Side-chain edits to a minibinder against an Aequorivita sorting domain protein

The target was the secretion system C-terminal sorting domain-containing protein from Aequorivita.

Target sequence: MADLAGVNDNALANFSLSPNPASGRVNINTTVAGEKHVVVYDVLGKQVINTTVAGNELNISSLKAGVYMVSVTQNKVSATKKLIVQ

Starting minibinder, 68 residues: SKSKEEIMEKLDKELIKDHPKMQKIRRKLDKMGKGGGKEKKKLEKEFKKLQEKQAKLFKEIEALLASS

Here is the predicted structure of the unmutated complex.
Amino acid sequence: MADLAGVNDNALANFSLSPNPASGRVNINTTVAGEKHVVVYDVLGKQVINTTVAGNELNISSLKAGVYMVSVTQNKVSATKKLIVQ
Amino acid sequence: SKSKEEIMEKLDKELIKDHPKMQKIRRKLDKMGKGGGKEKKKLEKEFKKLQEKQAKLFKEIEALLASS
């Protein structure tokens, strides 16, 4: 159990984004409660959001419609998923 | 429907596989600044290839979503 913590880039348990597609905001769901460091990248790999959220909700109202990559780090464990913004 | 979902899942897996590689190369390039010579050019070429692949995958995703 302890040997698995903080090891893999995609090891966040039950990580999901909902809704997806989303507009205005999106929930970042993980098994463990607490702060999450969130980085969103555009098609060019440029960081367009880099923030820490205390709960589950990320404000994406600044993003144009399109496809993005969302990387979330929590308790030294991280994972990445695609986000579709409408 | 289910066929679109299967295609989307495959595209997602490719994006997720390559994303860490791209970010690692980006960080290396940022540290090298303007000079860097041969090593920098090699990394820029690799990053560009990954960026082009990501752009193609994004276009495929957009096309799939638009084909309603």

All structures and binding outcomes described here were computed, not measured.

Round 1. The edit was I16W, in the binder's first helix, where isoleucine only grazed target N10, M69 and T80. Benchmarked against the incumbent, at this point the starting design, the variant ranked far lower for predicted binding. It could not be placed on the target with confidence. A light contact need not mean spare room, and the indole was probably too bulky for this site.

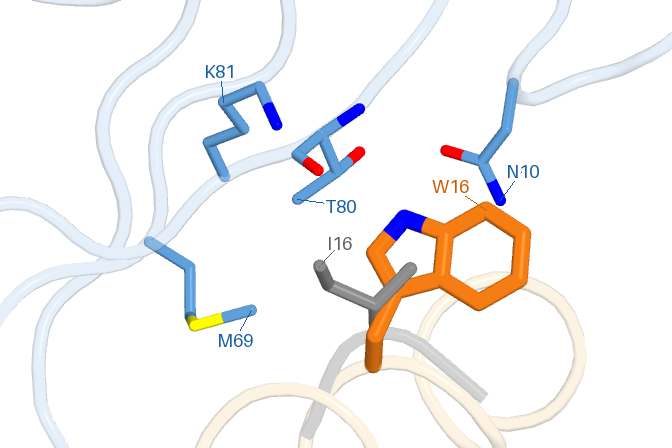
I16W overlaid on the earlier design's pose, with the old side chain gray, the new one orange, and target N10, M69, T80 and K81 blue. These views use one predicted model apiece and draw its polar contacts as dashes; the text goes by what most predictions agree on, which may be fewer bonds.

Round 2. I61Y changed a second-helix isoleucine that rested against target K82. The binder with this edit was a much weaker predicted hit than the incumbent, and no reliable binding arrangement emerged. Lysine offers a hydrocarbon stem as well as a charge, and compact isoleucine may have fitted against that stem where a long aromatic side chain could not.

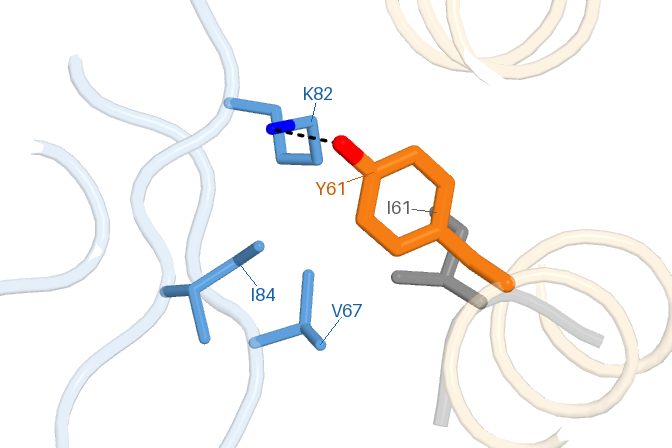
I61Y beside target V67, K82 and I84.

Round 3. L15E, I16N, H19L and Q23A were made together in the first helix. Binder L15 had packed against target M69 and K82, with I16 in light contact nearby. Binder H19 had touched target Y41, M69 and T80 and hydrogen-bonded to S71, while binder Q23 leaned on target Y41. When these edits were introduced, what we saw was far looser predicted binding, with no trustworthy pose. Putting polar groups beside the target's methionine was a plausible cost, although no edit was isolated.

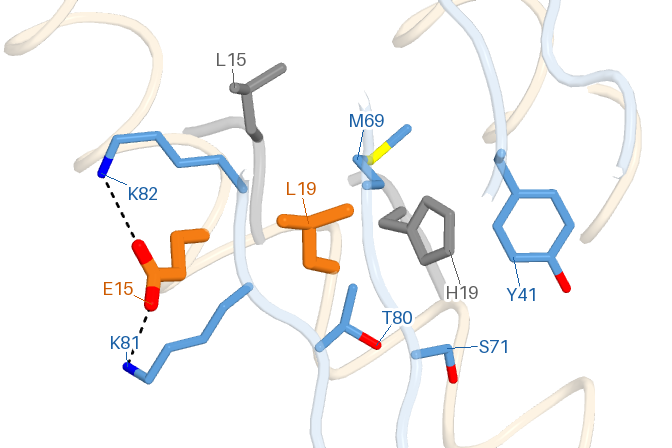
H19L and L15E with target Y41, M69, S71, T80 and K82.

Round 4. A55K lengthened a second-helix alanine that just reached target V43. The complex between the target and this variant was predicted to bind more tightly than the incumbent. The lysine now packed against V43, in a target loop, so its methylene groups probably covered nonpolar surface that alanine had left open. A55K was carried forward.

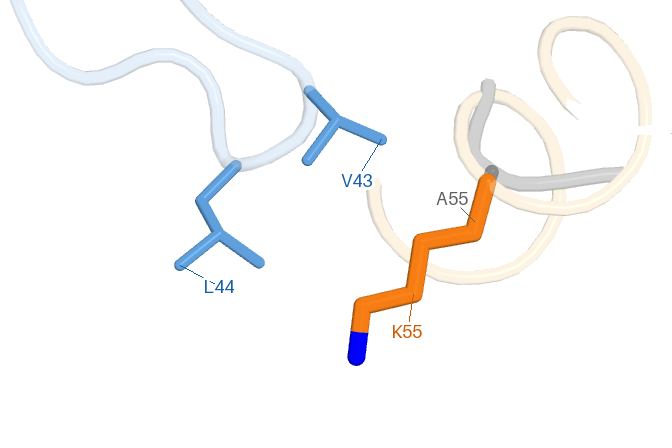
A55K next to target V43 and L44.

Round 5. H19K replaced the first-helix histidine lying on target strand residues Y41, M69 and T80. Set against the new incumbent, the variant ranked far lower for computed binding, and its position on the target was uncertain. A flexible, charged chain was likely a poor substitute for a compact ring on this largely nonpolar patch.

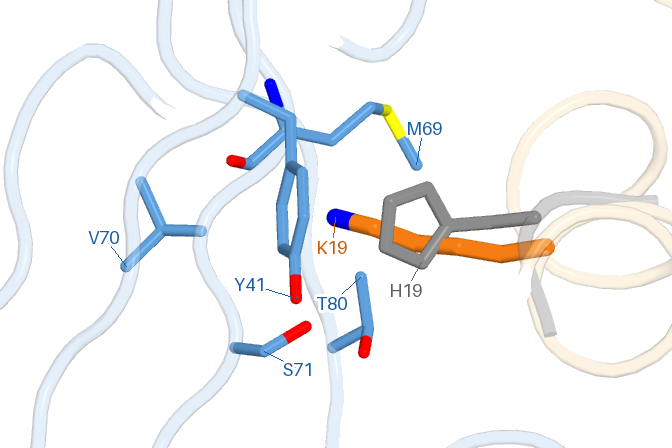
H19K superimposed on the earlier pose, near target Y41, M69, S71 and T80.

Round 6. L15Y altered the first-helix leucine in contact with target M69. The tyrosine-bearing binder was a far weaker predicted hit than the incumbent. No dependable complex was obtained, so the reason could only be inferred: the larger, rigid ring may have crowded the target's strands or buried its hydroxyl without a partner.

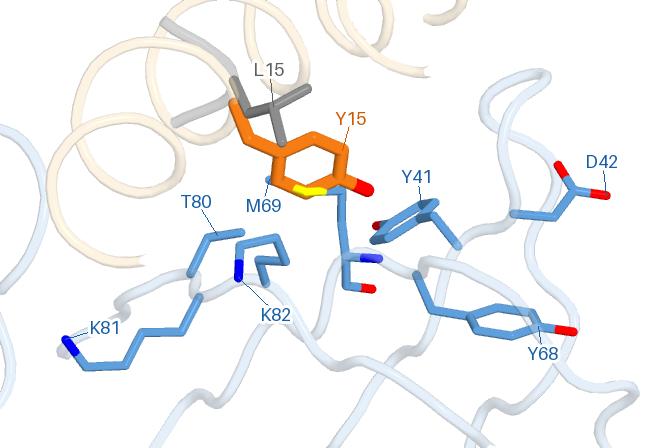
L15Y laid onto the earlier pose, among target Y41, Y68, M69 and K82.

Round 7. K59A shortened a second-helix lysine that had no persistent contact with the target. With the edit introduced, we saw roughly steady predicted binding. Alanine made no lasting contact either, which suggested that this side chain contributed little to the interface. The edit was not kept.

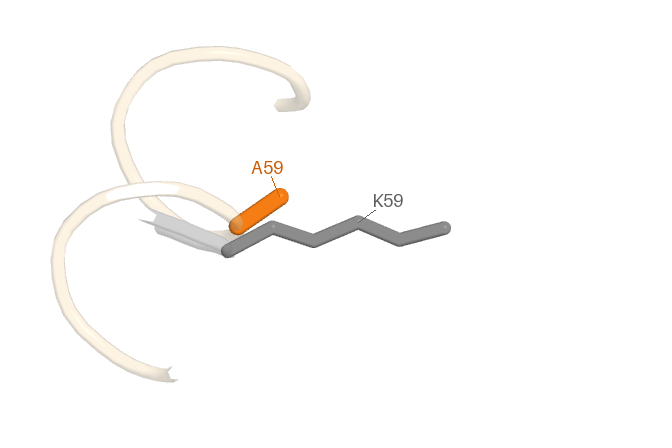
K59A, with no target residue near enough to be drawn.

Round 8. I61L exchanged the second-helix isoleucine on target K82 for its isomer. The resulting complex was predicted to bind much less tightly than the incumbent. Leucine still lay against K82, so the contacts did not explain the loss. Taken with I61Y, the result suggested that the shape of isoleucine mattered here, beyond its hydrophobicity.

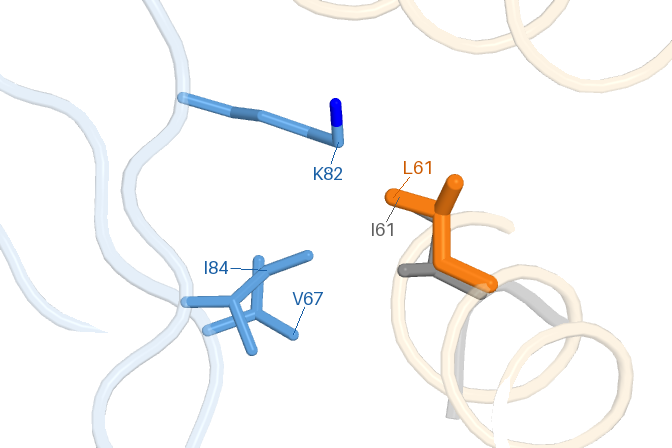
I61L with target V67, K82 and I84.

Round 9. L15E and I16L in the first helix were combined with Q51M and F58Q in the second. Binder L15 had contacted target M69, and I16 had brushed target M69 and T80. Binder Q51 had packed against target L44 and hydrogen-bonded to its backbone, while F58 covered target V43, V67, Y68 and M69. Benchmarked against the incumbent, the variant ranked far lower for predicted binding and had no convincing pose. A charge beside target M69 or the loss of the binder's Q51 amide could have contributed, but the effects were inseparable.

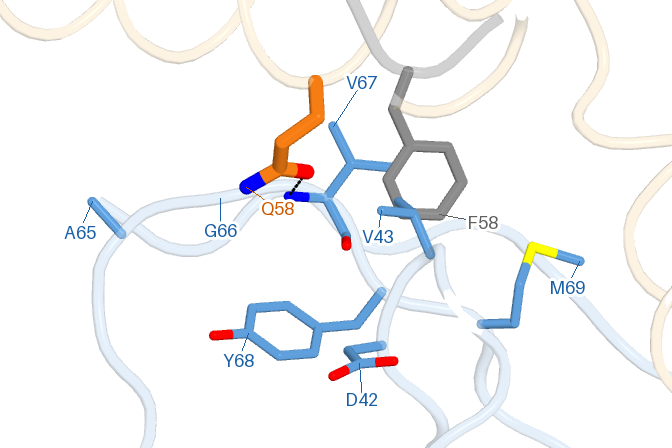
F58Q facing target V43, V67, Y68 and M69.

Round 10. The edits were D12I, M22A, E62D and L65A. In the first helix, D12 had formed a salt bridge with target K82, and M22 had skimmed target L44 and G45. In the second, E62 had rested on target V67 and L65 on target I84. This binder was a much weaker predicted hit than the incumbent and could not be positioned reliably. Isoleucine could not supply the salt bridge, and the other side chains all became shorter; either change might have been costly.

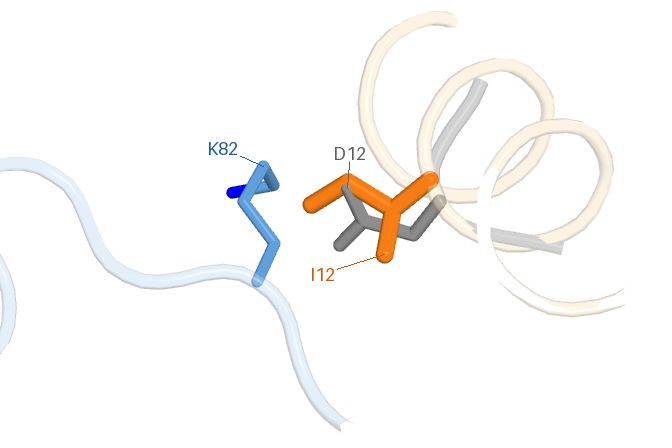
D12I overlaid on the earlier pose, beside target K82.

Round 11. H19Y and Q23R in the first helix accompanied Q51N and E62S in the second. Binder H19 had sat on target Y41, M69 and T80, and Q23 had touched target Y41 and hydrogen-bonded to the backbone of target G45. Binder Q51 had engaged target L44, and E62 target V67. On introducing the edits, we saw far looser modelled binding and no well-defined complex. Backbone hydrogen bonds demand precise reach, so replacing the glutamines with longer and shorter residues was one possible cause among several.

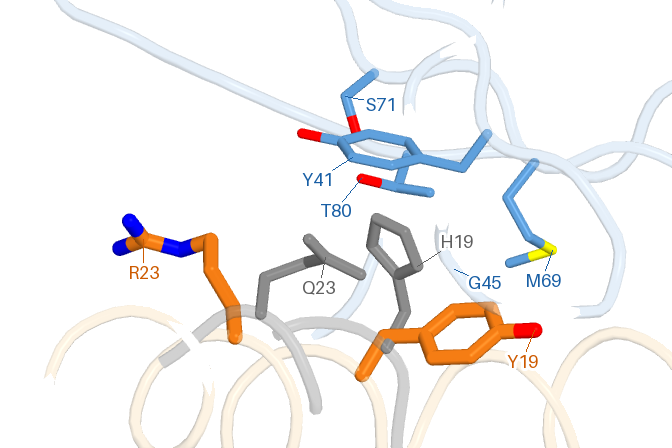
H19Y and Q23R laid onto the earlier pose, with target Y41, G45, M69, S71 and T80.

Round 12. D12T alone replaced the first-helix aspartate that packed against target K82 and paired with its charge. The variant complex was predicted to bind far less tightly than the incumbent, and its geometry was unresolved. Threonine is similar in size to aspartate but neutral, which pointed to the lost salt bridge, although its branched shape may also have suited the helix poorly.

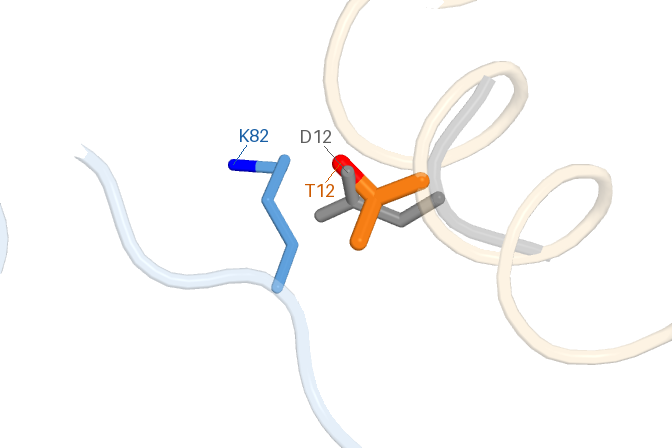
D12T superimposed on the earlier pose, next to target K82.

Round 13. I16H, H19Y and M22R in the first helix came with Q54E in the second. Binder I16 and M22 had made only glancing contacts, H19 had covered target Y41, M69 and T80, and Q54 had hydrogen-bonded to the backbone of target D42 and V43. Compared with the incumbent, the variant ranked far lower for predicted binding, without a credible placement. Tyrosine may have crowded the histidine site, or glutamate may have been repelled by target D42; the round could not distinguish such causes.

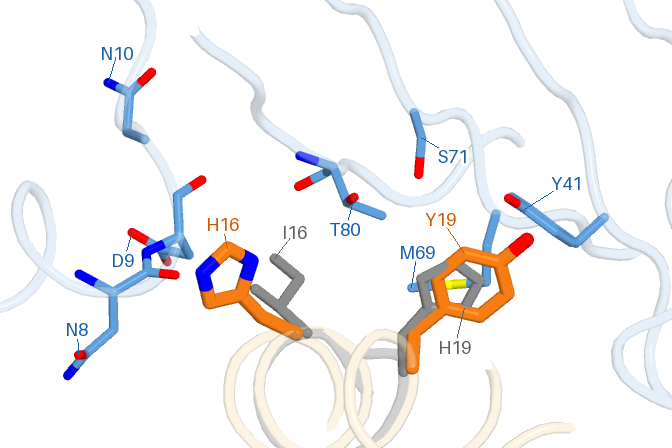
H19Y and I16H overlaid on the earlier pose, near target N10, Y41, M69 and T80.

Round 14. F58Y added a hydroxyl to the second-helix ring lying across target V43, V67, Y68 and M69. The binder with F58Y was a far weaker predicted hit than the incumbent. Tyrosine kept only target V43 and V67. Although binder I16 gained contact with target M69, Q54 lost its hydrogen bonds to the target backbone and E62 left target V67. The hydroxyl apparently fitted this nonpolar site badly and shifted the helix.

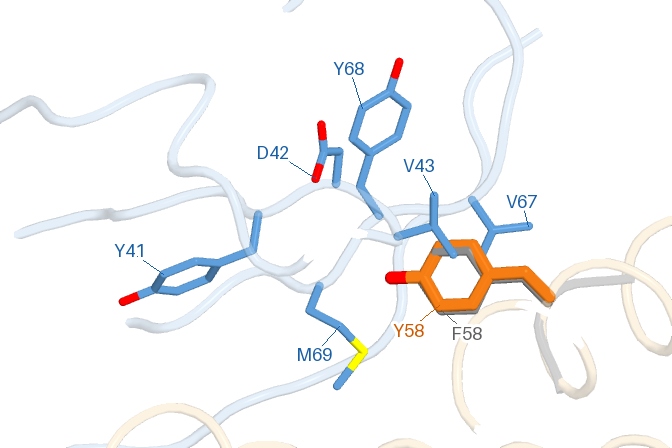
F58Y among target V43, V67, Y68 and M69.

Round 15. M8E and M22I in the first helix were joined by F58A and L65D in the second. Binder M8 had grazed target K82, and M22 target L44 and G45. Binder F58 had spanned target V43, V67, Y68 and M69, and L65 had lain against target I84. When these edits were introduced, we saw tighter predicted binding, and all four were carried forward. Binder E8 formed a salt bridge with target K82, I22 remained marginal, A58 touched only target V67, and D65 still met target I84. Elsewhere, binder I16 gained packing with target K81, Q54 with target V43, and I61 with target I84, while H19 lost target T80 and Q54 lost its backbone hydrogen bonds. The new charge pair may have helped, and alanine may have let the helices settle differently, but no edit could be credited alone.

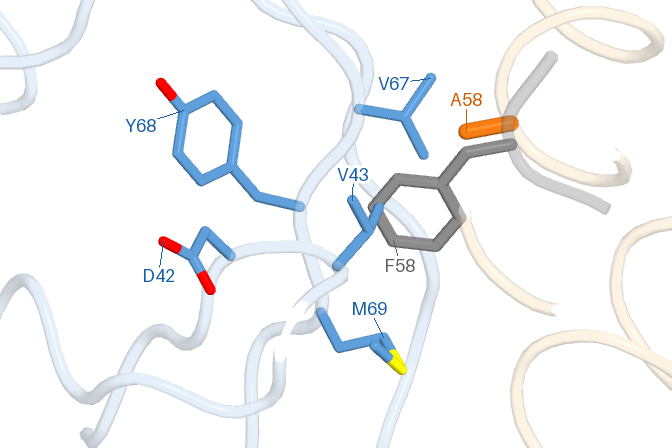
F58A with target V43, V67, Y68 and M69.

Round 16. K10M changed a first-helix lysine that made no sustained contact with the target. The variant complex was predicted to bind about as tightly as the new incumbent. Methionine likewise found no regular partner, so the charge here probably mattered little to the interface. The incumbent kept its lysine.

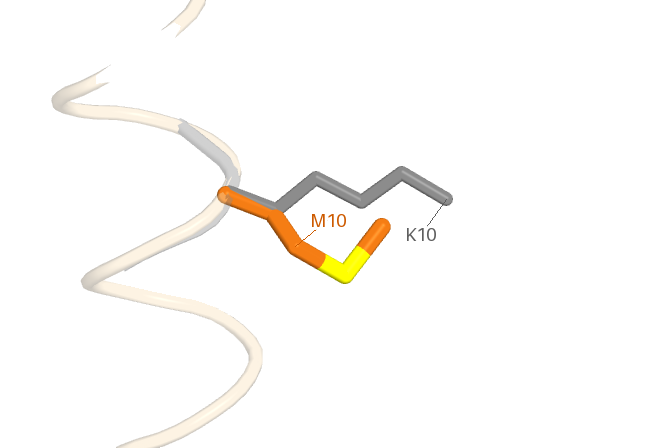
K10M, with no target residue within drawing distance.

Round 17. The edits were E8Q and H19F in the first helix, and Q51W and K55M in the second. Binder E8 had paired with target K82, and H19 had touched target Y41 and M69. Binder Q51 and K55 had both rested on target L44, with Q51 also hydrogen-bonding to its backbone. Benchmarked against the incumbent, the variant ranked far lower for predicted binding. Binder Q8 lost the salt bridge, W51 kept its packing without the hydrogen bond, and M55 merely brushed target V43. Binder F19 retained the histidine's partners and added target G45, while neighbouring contacts rearranged. The new packing seemingly failed to repay the lost polar interactions, though the edits were not tested separately.

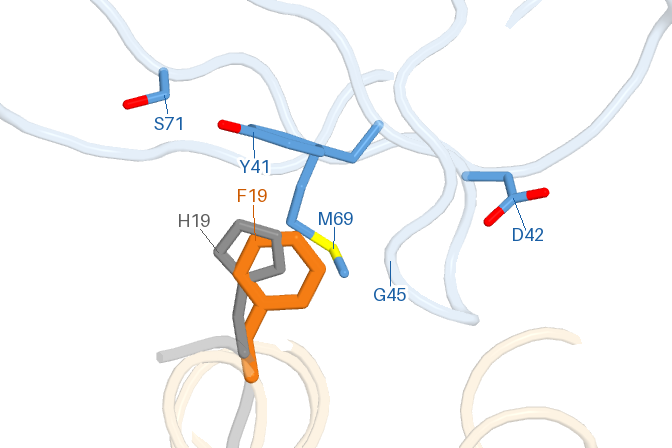
H19F beside target Y41, G45, M69 and S71.

Round 18. E8V, D12Y and R26M in the first helix were combined with D65W in the second. Binder E8 and D12 had formed salt bridges with target K82, R26 had hydrogen-bonded to the backbone of target L44 and G45, and D65 had touched target I84. This binder was a much weaker predicted hit than the incumbent, and no secure pose was found. Removing the acidic partners of K82 was a likely cost, consistent with D12T, but the lost arginine and the bulky tryptophan could also have mattered.

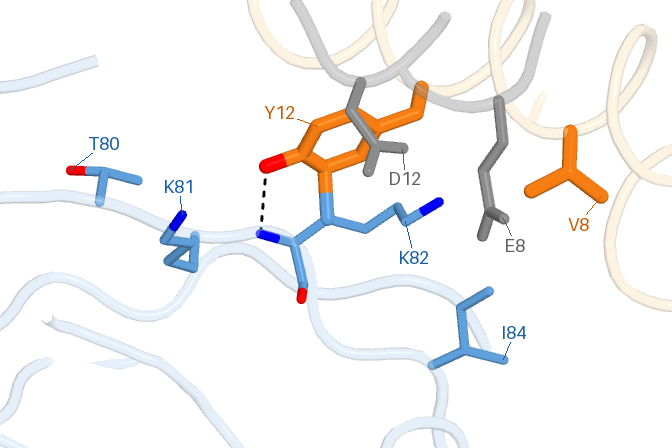
D12Y and E8V near target T80, K81, K82 and I84.

The best design was the one from round 15, carrying M8E, M22I, A55K, F58A and L65D. It ranked far above the starting design for predicted binding, and its interface was modelled with confidence.

Final sequence: SKSKEEIEEKLDKELIKDHPKIQKIRRKLDKMGKGGGKEKKKLEKEFKKLQEKQKKLAKEIEALDASS

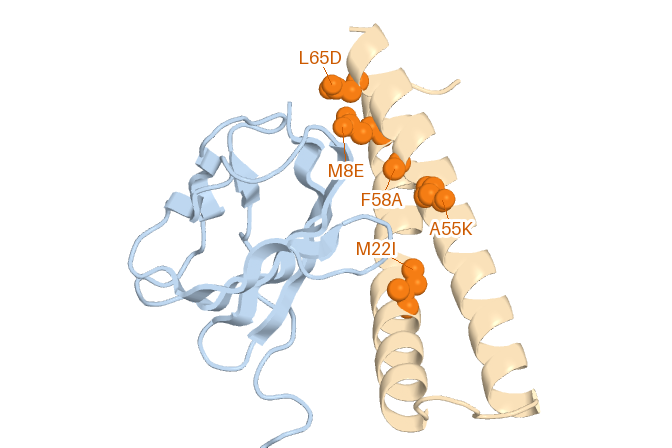
The whole final complex, with the target pale blue, the binder pale orange, and side chains that differ from the start as orange spheres.

The predictions favored a binder that surrounded target K82 with acidic side chains, E8 and D12, and with aliphatic packing from L15 and I61. The evidence for D12 came from a single edit, whereas E8 arrived in a group. Along the target strands bearing Y41, M69, T80 and K81, they favored leucine at binder position 15, isoleucine at 16 and histidine at 19.

At the target loop from V43 to G45, the preferred design hydrogen-bonded to the backbone through binder Q23, R26 and Q51 and packed through Q54 and K55. Lysine at 55 was the only improvement traced to one edit. Over target V67 and I84, the design used binder A58, I61, E62 and D65, so a ring at 58 was dispensable, at least alongside the accompanying edits.

The predictions disfavored the large aromatics tried at binder positions 15, 16 and 61, tyrosine at 58, lysine at 19, loss of the acid at 12, and even leucine in place of isoleucine at 61. Edits at binder positions 10 and 59, away from the contact surface, made little computed difference.